The surface that this nanobody covers is one face of a helix, the loop and strand that follow it, and a few neighbouring loop residues. It mixes nonpolar and charged side chains, and belongs to the UPF0102 protein E6G52_00030 from Actinomycetota.

Target sequence: MAPHGARASLGRAGEDAAAALYARRGFRIVARNWRCALGELDLIVEREGTFIFCEVKARRGDGFGGGYEAVTARKQRKLRQLAEVFVATVPVPHGNLRFDVASVHVGTSGTSVELFEDAF

Starting nanobody: QLQLVESGGGLVQPGGSLRLSCEASGFTIGTYNNGWYRQAPGKQRELVAFIGSSGFIVYADSVKGRFTISRDNAKNTVYLQMNSLRPEDTAIYYCAAFRLTRRAIDFYWGKGTPVTVSS

The predicted pose of the binder on its target:
């Protein structure tokens, strides 16, 4: 049985759930927790020349009405700058891109993922 | 039509310096992200230095402190100042410009300028 730190385990569970959803939809996982001097991208997936940069938001026991609006304009700009650095460092042909948000609720009886495609 | 033309390469002794230039025509270079890349024989092309349209700069660890990327928007040109050159810096150096639109990634490449560092 793997040990669980509450914060690290929740983040990892959220990313695992989001990654599994994309994999079932035919995407390959390009990178997880990709870092550069500017910061970090949570999840990067690709299918047929389309790259998706997915911000993963994981919570335990979230109530009704939790929303995707948690990604601020400032964060959106940062994520786009990070994507620019990623594209500069990874051999990427001409293609399409998209920014998604995955809202993940991790409970004792299961994990649910709500995917907000083309969120920004 | 869109072009990137590199210049400034050549043969130089170890410890020497070179300044590479990349002039854009057919588009405004400052609205793009710009990078210098290099490819040595038998190796994959690698990022050397990056300057974003917003001005954010990244260097490869192998060149940090020795190379400087800069952009002159009035001349539509990106530069790479290479100091303290070493034999392992020998490569063909390529300029690139790219932009992320909401839904697309567009890349443009120059033809490359060779740099040889040897005694």
């Amino acid at each position: 049985m793997a040990p669980h730190g509450a914060r690290a385990s929740l983040g990892r569970a959220g990313e695992d759930a989001a990654a599994a959803l994309y994999a079932r939809r035919g995407f390959r996982i390009v990178a997880r927790n990709w870092r550069c001097a500017l910061g970090e991208l949570d999840l990067i997936v690709e299918r047929e020349g389309t790259f998706i940069f997915c911000e993963v938001k994981a919570r335990r026991g979230d109530g009704f009405g939790g929303g995707y609006e948690a990604v601020t304009a400032r964060k959106q700009r940062k994520l786009r700058q990070l994507a620019e650095v990623f594209v500069a460092t990874v051999p990427v042909p001409h293609g399409n891109l998209r920014f998604d948000v995955a809202s993940v609720h991790v409970g004792t009886s299961g994990t649910s993922v709500e995917l907000f495609e083309d969120a920004f | 039509q869109l072009q990137l033309v590199e210049s400034g390469g050549g043969l130089v002794q170890p410890g020497g310096s070179l300044r590479l230039s990349c002039e854009a025509s057919g588009f405004t270079i400052g609205t793009y992200n710009n990078g210098w890349y290099r490819q040595a024989p038998g190796k994959q092309r690698e990022l050397v230095a990056f300057i974003g349209s917003s001005g954010f700069i990244v260097y490869a660890d192998s060149v940090k402190g020795r190379f400087t990327i800069s952009r002159d928007n009035a001349k539509n040109t990106v530069y790479l100042q290479m100091n303290s050159l070493r034999p392992e810096d020998t490569a063909i150096y390529y300029c690139a410009a790219f932009r992320l639109t909401r839904r697309a990634i567009d890349f443009y490449w120059g033809k490359g300028t060779p740099v040889t560092v040897s005694s």

All structures and binding changes described here are computed predictions rather than experimental observations. Residues are numbered sequentially along each chain, not by an antibody scheme. Each design is compared with the parent sequence, the best one up to that point.

## Design 1: N33R

Binder Asn33, in CDR1, rests against Glu84 on the target helix. In the N33R variant, the predicted interaction with the target is preserved, and the parent sequence stays. Arg33 forms a salt bridge with Glu84 and binder Ser53 gains hydrogen bonds to it, while binder Val58 leaves target Val85. The cost of stripping water from these polar groups may cancel their benefit.

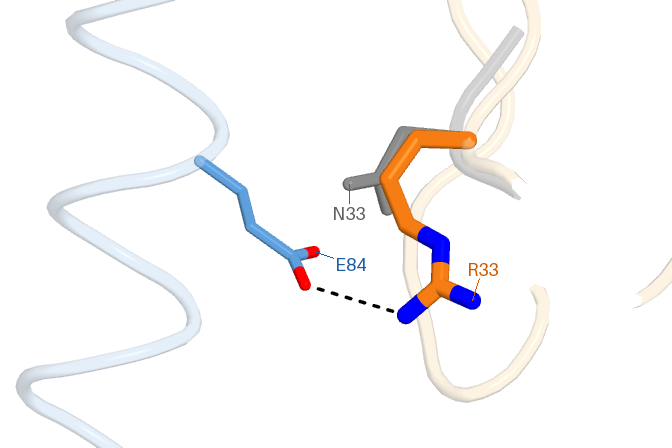
N33R beside target Glu84, with the old side chain in gray, the new one in orange and the target in blue. Dashes in these pictures mark polar contacts in a single prediction; the text follows the consensus of the predictions, so the two can differ.

## Design 2: F56Y, F98L, A104R

Phe56 in CDR2 contacts target Leu38 and Val85. In CDR3, Phe98 meets target Glu84, Val87 and Ala88, and Ala104 grazes target Gly95 to Leu97. Together the substitutions leave the modelled complex about as stable as before, and they are not adopted.

Tyr56 adds hydrogen bonds to target Glu84 and the Gln81 backbone, Leu98 gives up Glu84, and Arg104 remains peripheral. Small gains and losses could be offsetting one another.

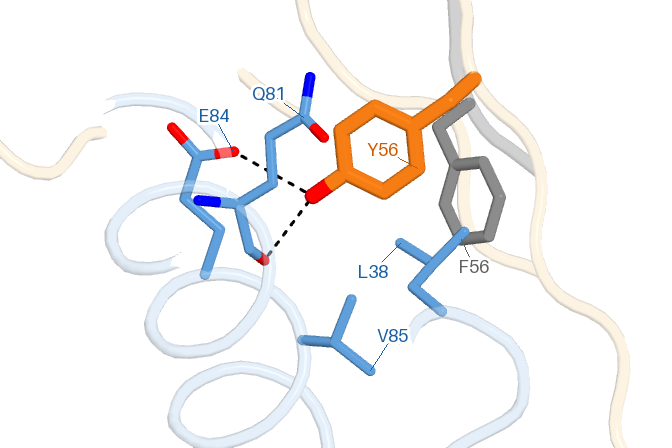
F56Y with target Leu38, Gln81, Glu84 and Val85.

## Design 3: S54F

Ser54 in CDR2 hydrogen-bonds to target Gln81. In silico, the S54F variant's affinity is on par with that of the parent sequence, which is retained. The ring lies against target Leu38 and Gln81, but binder Val58 and Leu100 lose touch with target Val85 and Val87, respectively, suggesting a roughly even trade.

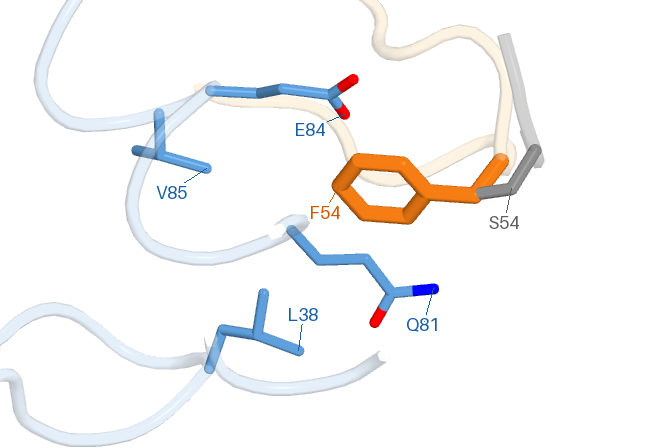
S54F with target Leu38, Gln81, Glu84 and Val85.

## Design 4: R103S, A104R

In CDR3, Arg103 has a backbone hydrogen bond with target Leu97 and a salt bridge with target Asp118, while Ala104 only brushes target Gly95 to Leu97. Given R103S and A104R, the variant is expected to surpass the parent sequence in binding, and both are carried forward.

Ser103 keeps the backbone bond without the salt bridge, and Arg104 makes little contact. Binder Ile105 now reaches target Phe51 and Val92, and the backbone of binder Thr101 bonds to target Arg80, although some CDR2 contacts go. CDR3 may be seated better, but neither substitution can be credited alone.

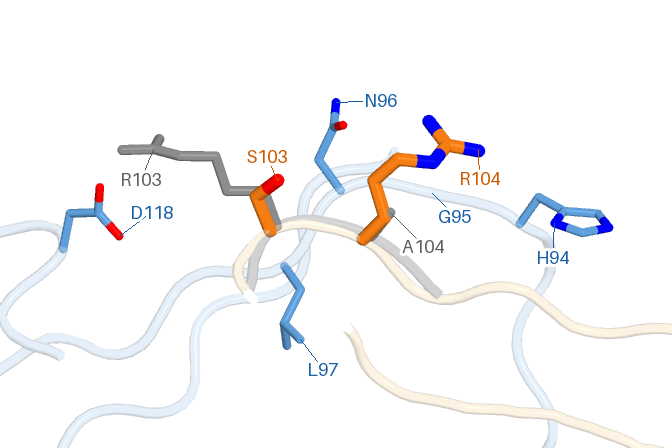
R103S and A104R with target His94 to Leu97 and Asp118.

## Design 5: N33I, G52R, F56I

Binder Asn33 touches target Glu84. In CDR2, Gly52 has no lasting contact and Phe56 covers target Leu38 and Val85. This combination is predicted to be beneficial for binding, and it becomes the parent sequence.

Ile33 stays against Glu84, Arg52 forms a salt bridge with it and leans on target Gln81, and Ile56 makes no steady contact. A charge pair with a nonpolar neighbour plausibly outweighs the lost aromatic packing, though the three effects are not separated.

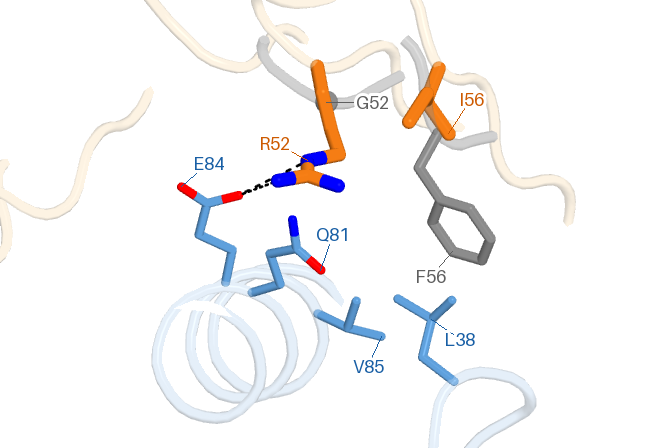
F56I and G52R with target Leu38, Gln81, Glu84 and Val85.

## Design 6: R104T

Binder Arg104 now lies against target Gly95 and hydrogen-bonds to target Asn96. In the R104T variant, the computed interaction is about as strong, so arginine stays. Thr104 only skims target Gly95 to Leu97, which suggests that the arginine's contacts are worth little in this background.

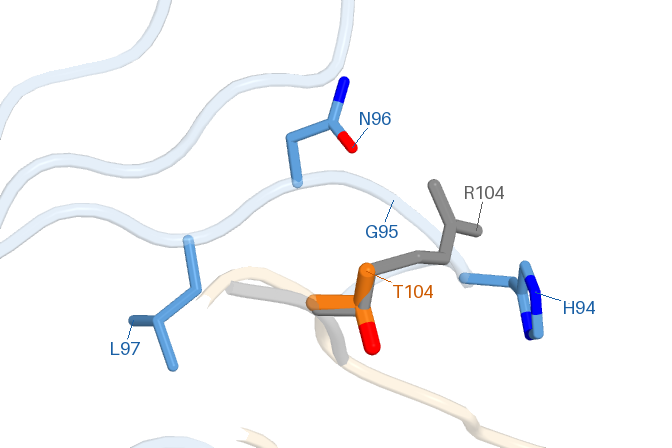
R104T with target His94, Gly95, Asn96 and Leu97.

## Design 7: F98L

Phe98 in CDR3 sits on target Val87 and Ala88. The predicted outcome of F98L is a more stable complex, and the substitution is kept.

Leu98 holds the same partners, while binder Ile105 and Phe107 gain contacts with target His94 and framework Leu47 meets target Thr89. The smaller side chain may let its neighbours settle closer. Design 2 includes F98L without a net gain, so the benefit may depend on the surrounding sequence.

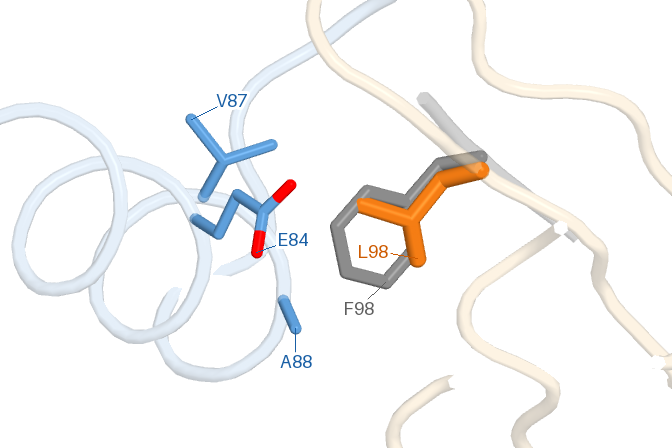
F98L with target Glu84, Val87 and Ala88.

## Design 8: L100E

Leu100 in CDR3 nestles between Ala83, Glu84 and Val87 of the target helix and Leu97 of the target strand. In silico, the L100E variant's affinity declines sharply, and leucine is retained. The variant cannot be placed reliably on the target, so its contacts are unknown. A carboxylate would presumably be costly in a largely nonpolar site next to another glutamate.

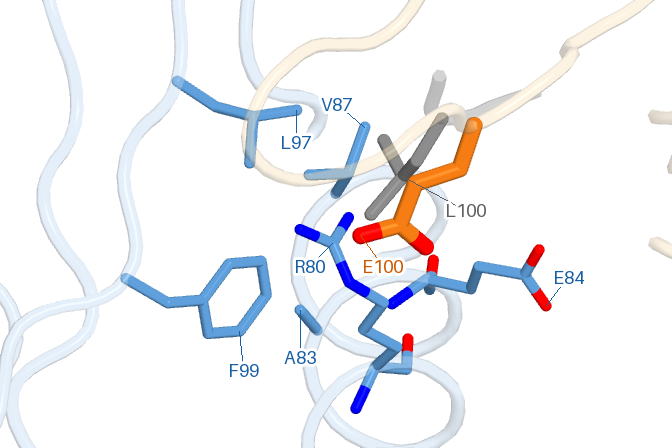
L100E, laid onto the earlier design's pose, with target Arg80, Ala83, Glu84, Val87, Leu97 and Phe99.

## Design 9: F50V

Phe50 in CDR2 covers target Val85 and Ala88. Given F50V, the variant is expected to fall short of the parent sequence in binding, and it is set aside. Val50 hardly reaches Ala88, and binder Phe107 loses its packing against target His94. Valine appears too short to cover this nonpolar part of the helix.

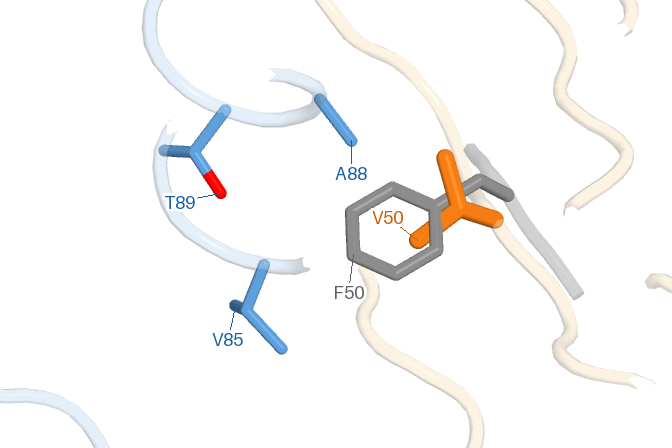
F50V with target Val85, Ala88 and Thr89.

## Design 10: L98F, S103R, R104Y

In CDR3, Leu98 touches target Val87 and Ala88, Ser103 pairs with the backbone of target Leu97, and Arg104 lies on target Gly95 while bonding to His94 and Asn96. The set is predicted to be strongly detrimental to binding and is dropped.

Phe98 keeps the same partners and Arg103 regains the salt bridge to target Asp118. Tyr104 contacts Gly95 and Asn96 without the hydrogen bonds. Undoing Design 7 probably accounts for part of the loss, and the salt bridge does not make up for it.

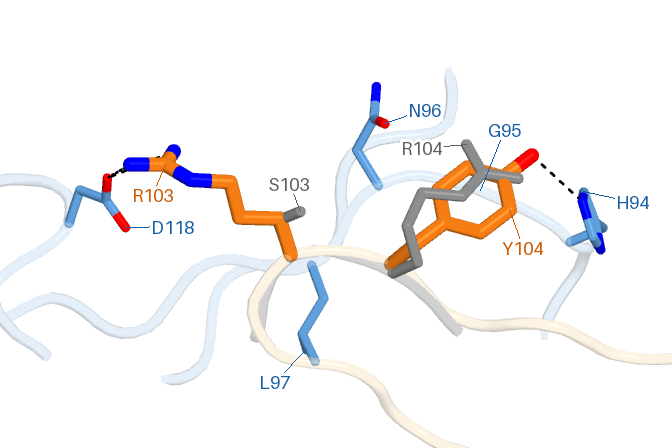
R104Y and S103R with target His94 to Leu97 and Asp118.

## Design 11: I33N, L100Q

Binder Ile33 contacts target Glu84, and binder Leu100 fills the site between helix and strand. In the I33N, L100Q variant, the modelled interaction is greatly weakened, and neither substitution is kept.

Asn33 adds a hydrogen bond to Glu84. Gln100 bonds to target Arg80 in place of the leucine's packing, and binder Leu98 loses target Val87 and Ala88. Lost nonpolar contact is the likely cause, in line with L100E, although I33N may contribute.

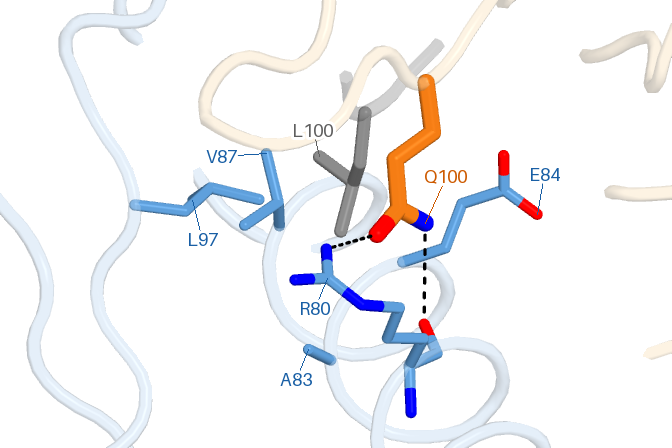
L100Q with target Arg80, Ala83, Glu84, Val87 and Leu97.

## Design 12: R52G, L98F, R104A

Binder Arg52 pairs with target Glu84, binder Leu98 meets target Val87 and Ala88, and binder Arg104 engages target His94 to Asn96. The computed outcome of these reversions is a much less stable complex, so the parent sequence stands.

Gly52 loses the salt bridge, Ala104 loses the hydrogen bonds, and Phe98 keeps its helix contacts. Binder Ile105 and Phe107 also give up contacts with His94. New bonds from binder Ser53 to Glu84 apparently cannot offset losses at both helix and loop.

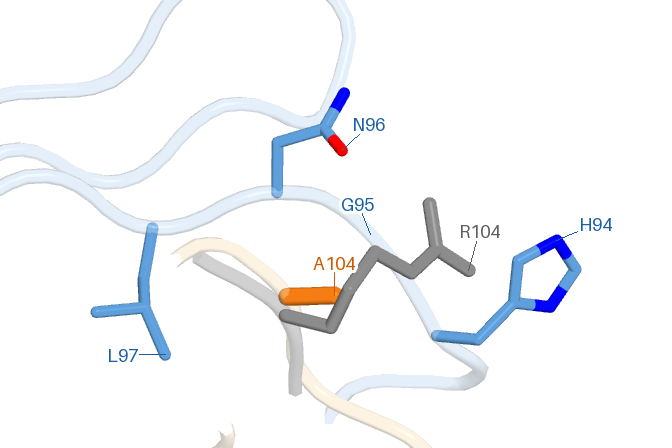
R104A with target His94, Gly95, Asn96 and Leu97.

## Design 13: L100F

Binder Leu100 is surrounded by target Ala83, Glu84, Val87 and Leu97. In silico, the L100F variant's affinity falls far below that of the parent sequence, which stays.

Phe100 touches the same residues, but the backbones of binder Thr101 and Arg102 lose their bonds to target Arg80, and binder Arg104 loses its bond to target His94. The ring may push CDR3 out of position, implying that shape matters here as well as hydrophobicity.

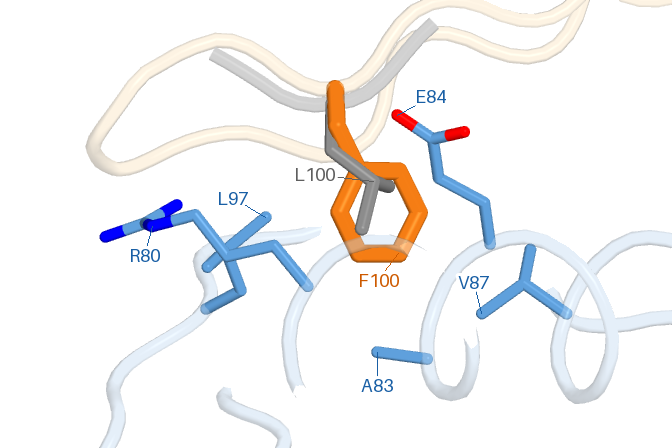
L100F with target Arg80, Ala83, Glu84, Val87 and Leu97.

## Design 14: R52K, R104S, I105L

Binder Arg52 pairs with target Glu84, binder Arg104 bonds to target His94 and Asn96, and binder Ile105 lies among target Val87, Val92 and Leu97. With these substitutions, the variant is expected to fall far short in binding and is not taken further.

Lys52 preserves the salt bridge, but Ser104 makes little contact and Leu105 loses Leu97 and a backbone bond to His94. Binder Leu98, Leu100 and Phe107 all leave Val87. This points to disturbed CDR3 packing, without singling out one substitution.

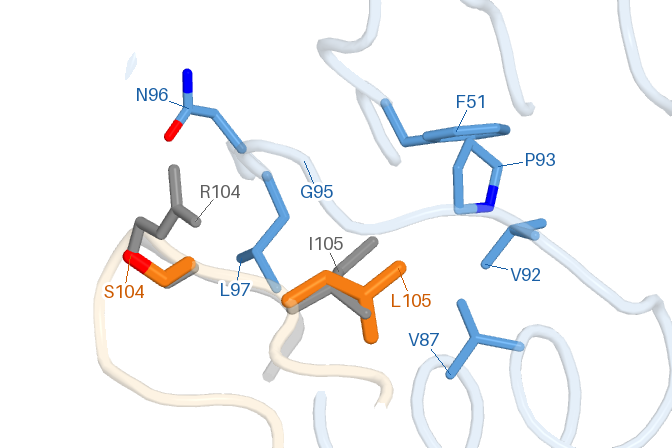
I105L and R104S with target Phe51, Val87, Val92, Pro93 and Gly95 to Leu97.

## Design 15: S103L, R104S, D106N

In CDR3, Ser103 bonds to the backbone of target Leu97, Arg104 engages target His94 to Asn96, and Asp106 rests against His94. The combination is predicted to be detrimental to binding and is not adopted.

Leu103 and Asn106 keep their predecessors' contacts, whereas Ser104 loses the hydrogen bonds and binder Ile105 leaves target Val92. A looser hold on the target loop may explain the decline.

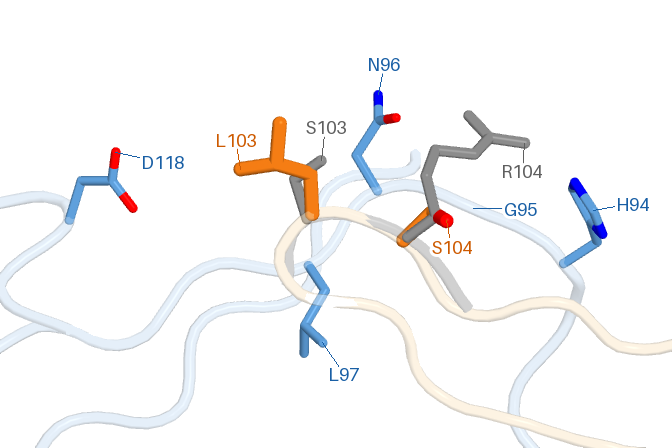
R104S and S103L with target His94 to Leu97 and Asp118.

## Design 16: F50Q, D106I

Binder Phe50 lies over target Val85 and Ala88, and binder Asp106 touches target His94. In the F50Q, D106I variant, the predicted interaction is much weaker, and the parent sequence stays.

Ile106 still meets His94, but Gln50 scarcely reaches Ala88, and CDR3 loses contacts with target Arg80, Val87 and Gly95. Removing the ring probably hurts, as with F50V, though the share due to D106I is unknown.

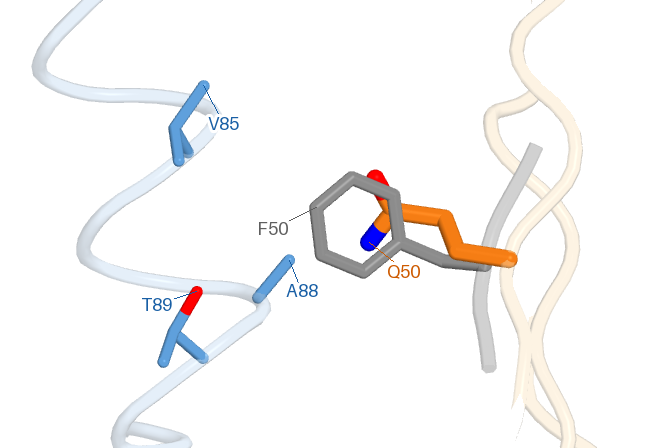
F50Q with target Val85, Ala88 and Thr89.

## The resulting nanobody

Design 7 is the best overall, carrying N33I, G52R, F56I, F98L, R103S and A104R. It is predicted to bind far better than the starting nanobody, and its interface is modelled with confidence.

Final sequence: QLQLVESGGGLVQPGGSLRLSCEASGFTIGTYINGWYRQAPGKQRELVAFIRSSGIIVYADSVKGRFTISRDNAKNTVYLQMNSLRPEDTAIYYCAALRLTRSRIDFYWGKGTPVTVSS

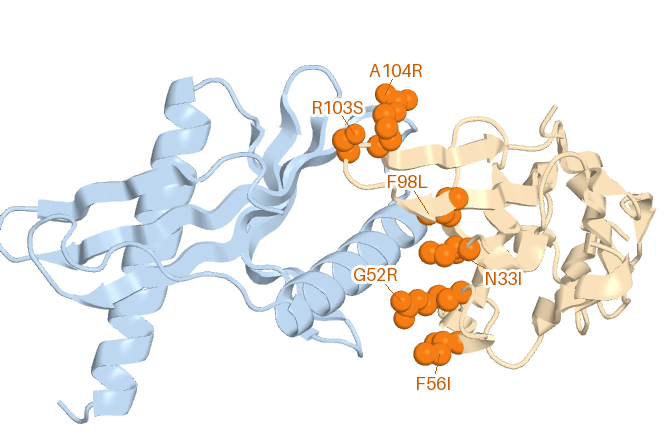
The final complex, with the target in pale blue, the binder in pale orange and side chains that differ from the start as orange spheres.

## What this target wants from a binder

The predictions favor closely fitted aliphatic side chains around target Val87, supplied by binder Leu98, Leu100 and Ile105, with an aromatic Phe50 over target Val85 and Ala88. The evidence is most direct at binder positions 50, 98 and 100, each tested alone. Framework Tyr37, Leu47 and Trp109 extend this patch, and CDR3 backbone bonds to target Arg80, His94, Gly95 and Leu97 border it.

At target Glu84, the favored arrangement is binder Arg52 with Ile33 alongside. Binder position 103 does well with serine, leaving Arg102 to pair with target Asp118. Arginine suits binder position 104, although threonine matches it in an earlier background and its other replacements all come with further changes.

The predictions argue against charged, polar or aromatic replacements for binder Leu100, a short or polar residue at 50, and a return to phenylalanine at 98. Added salt bridges and hydrogen bonds are a poor bargain when they come at the expense of the nonpolar fit of CDR3.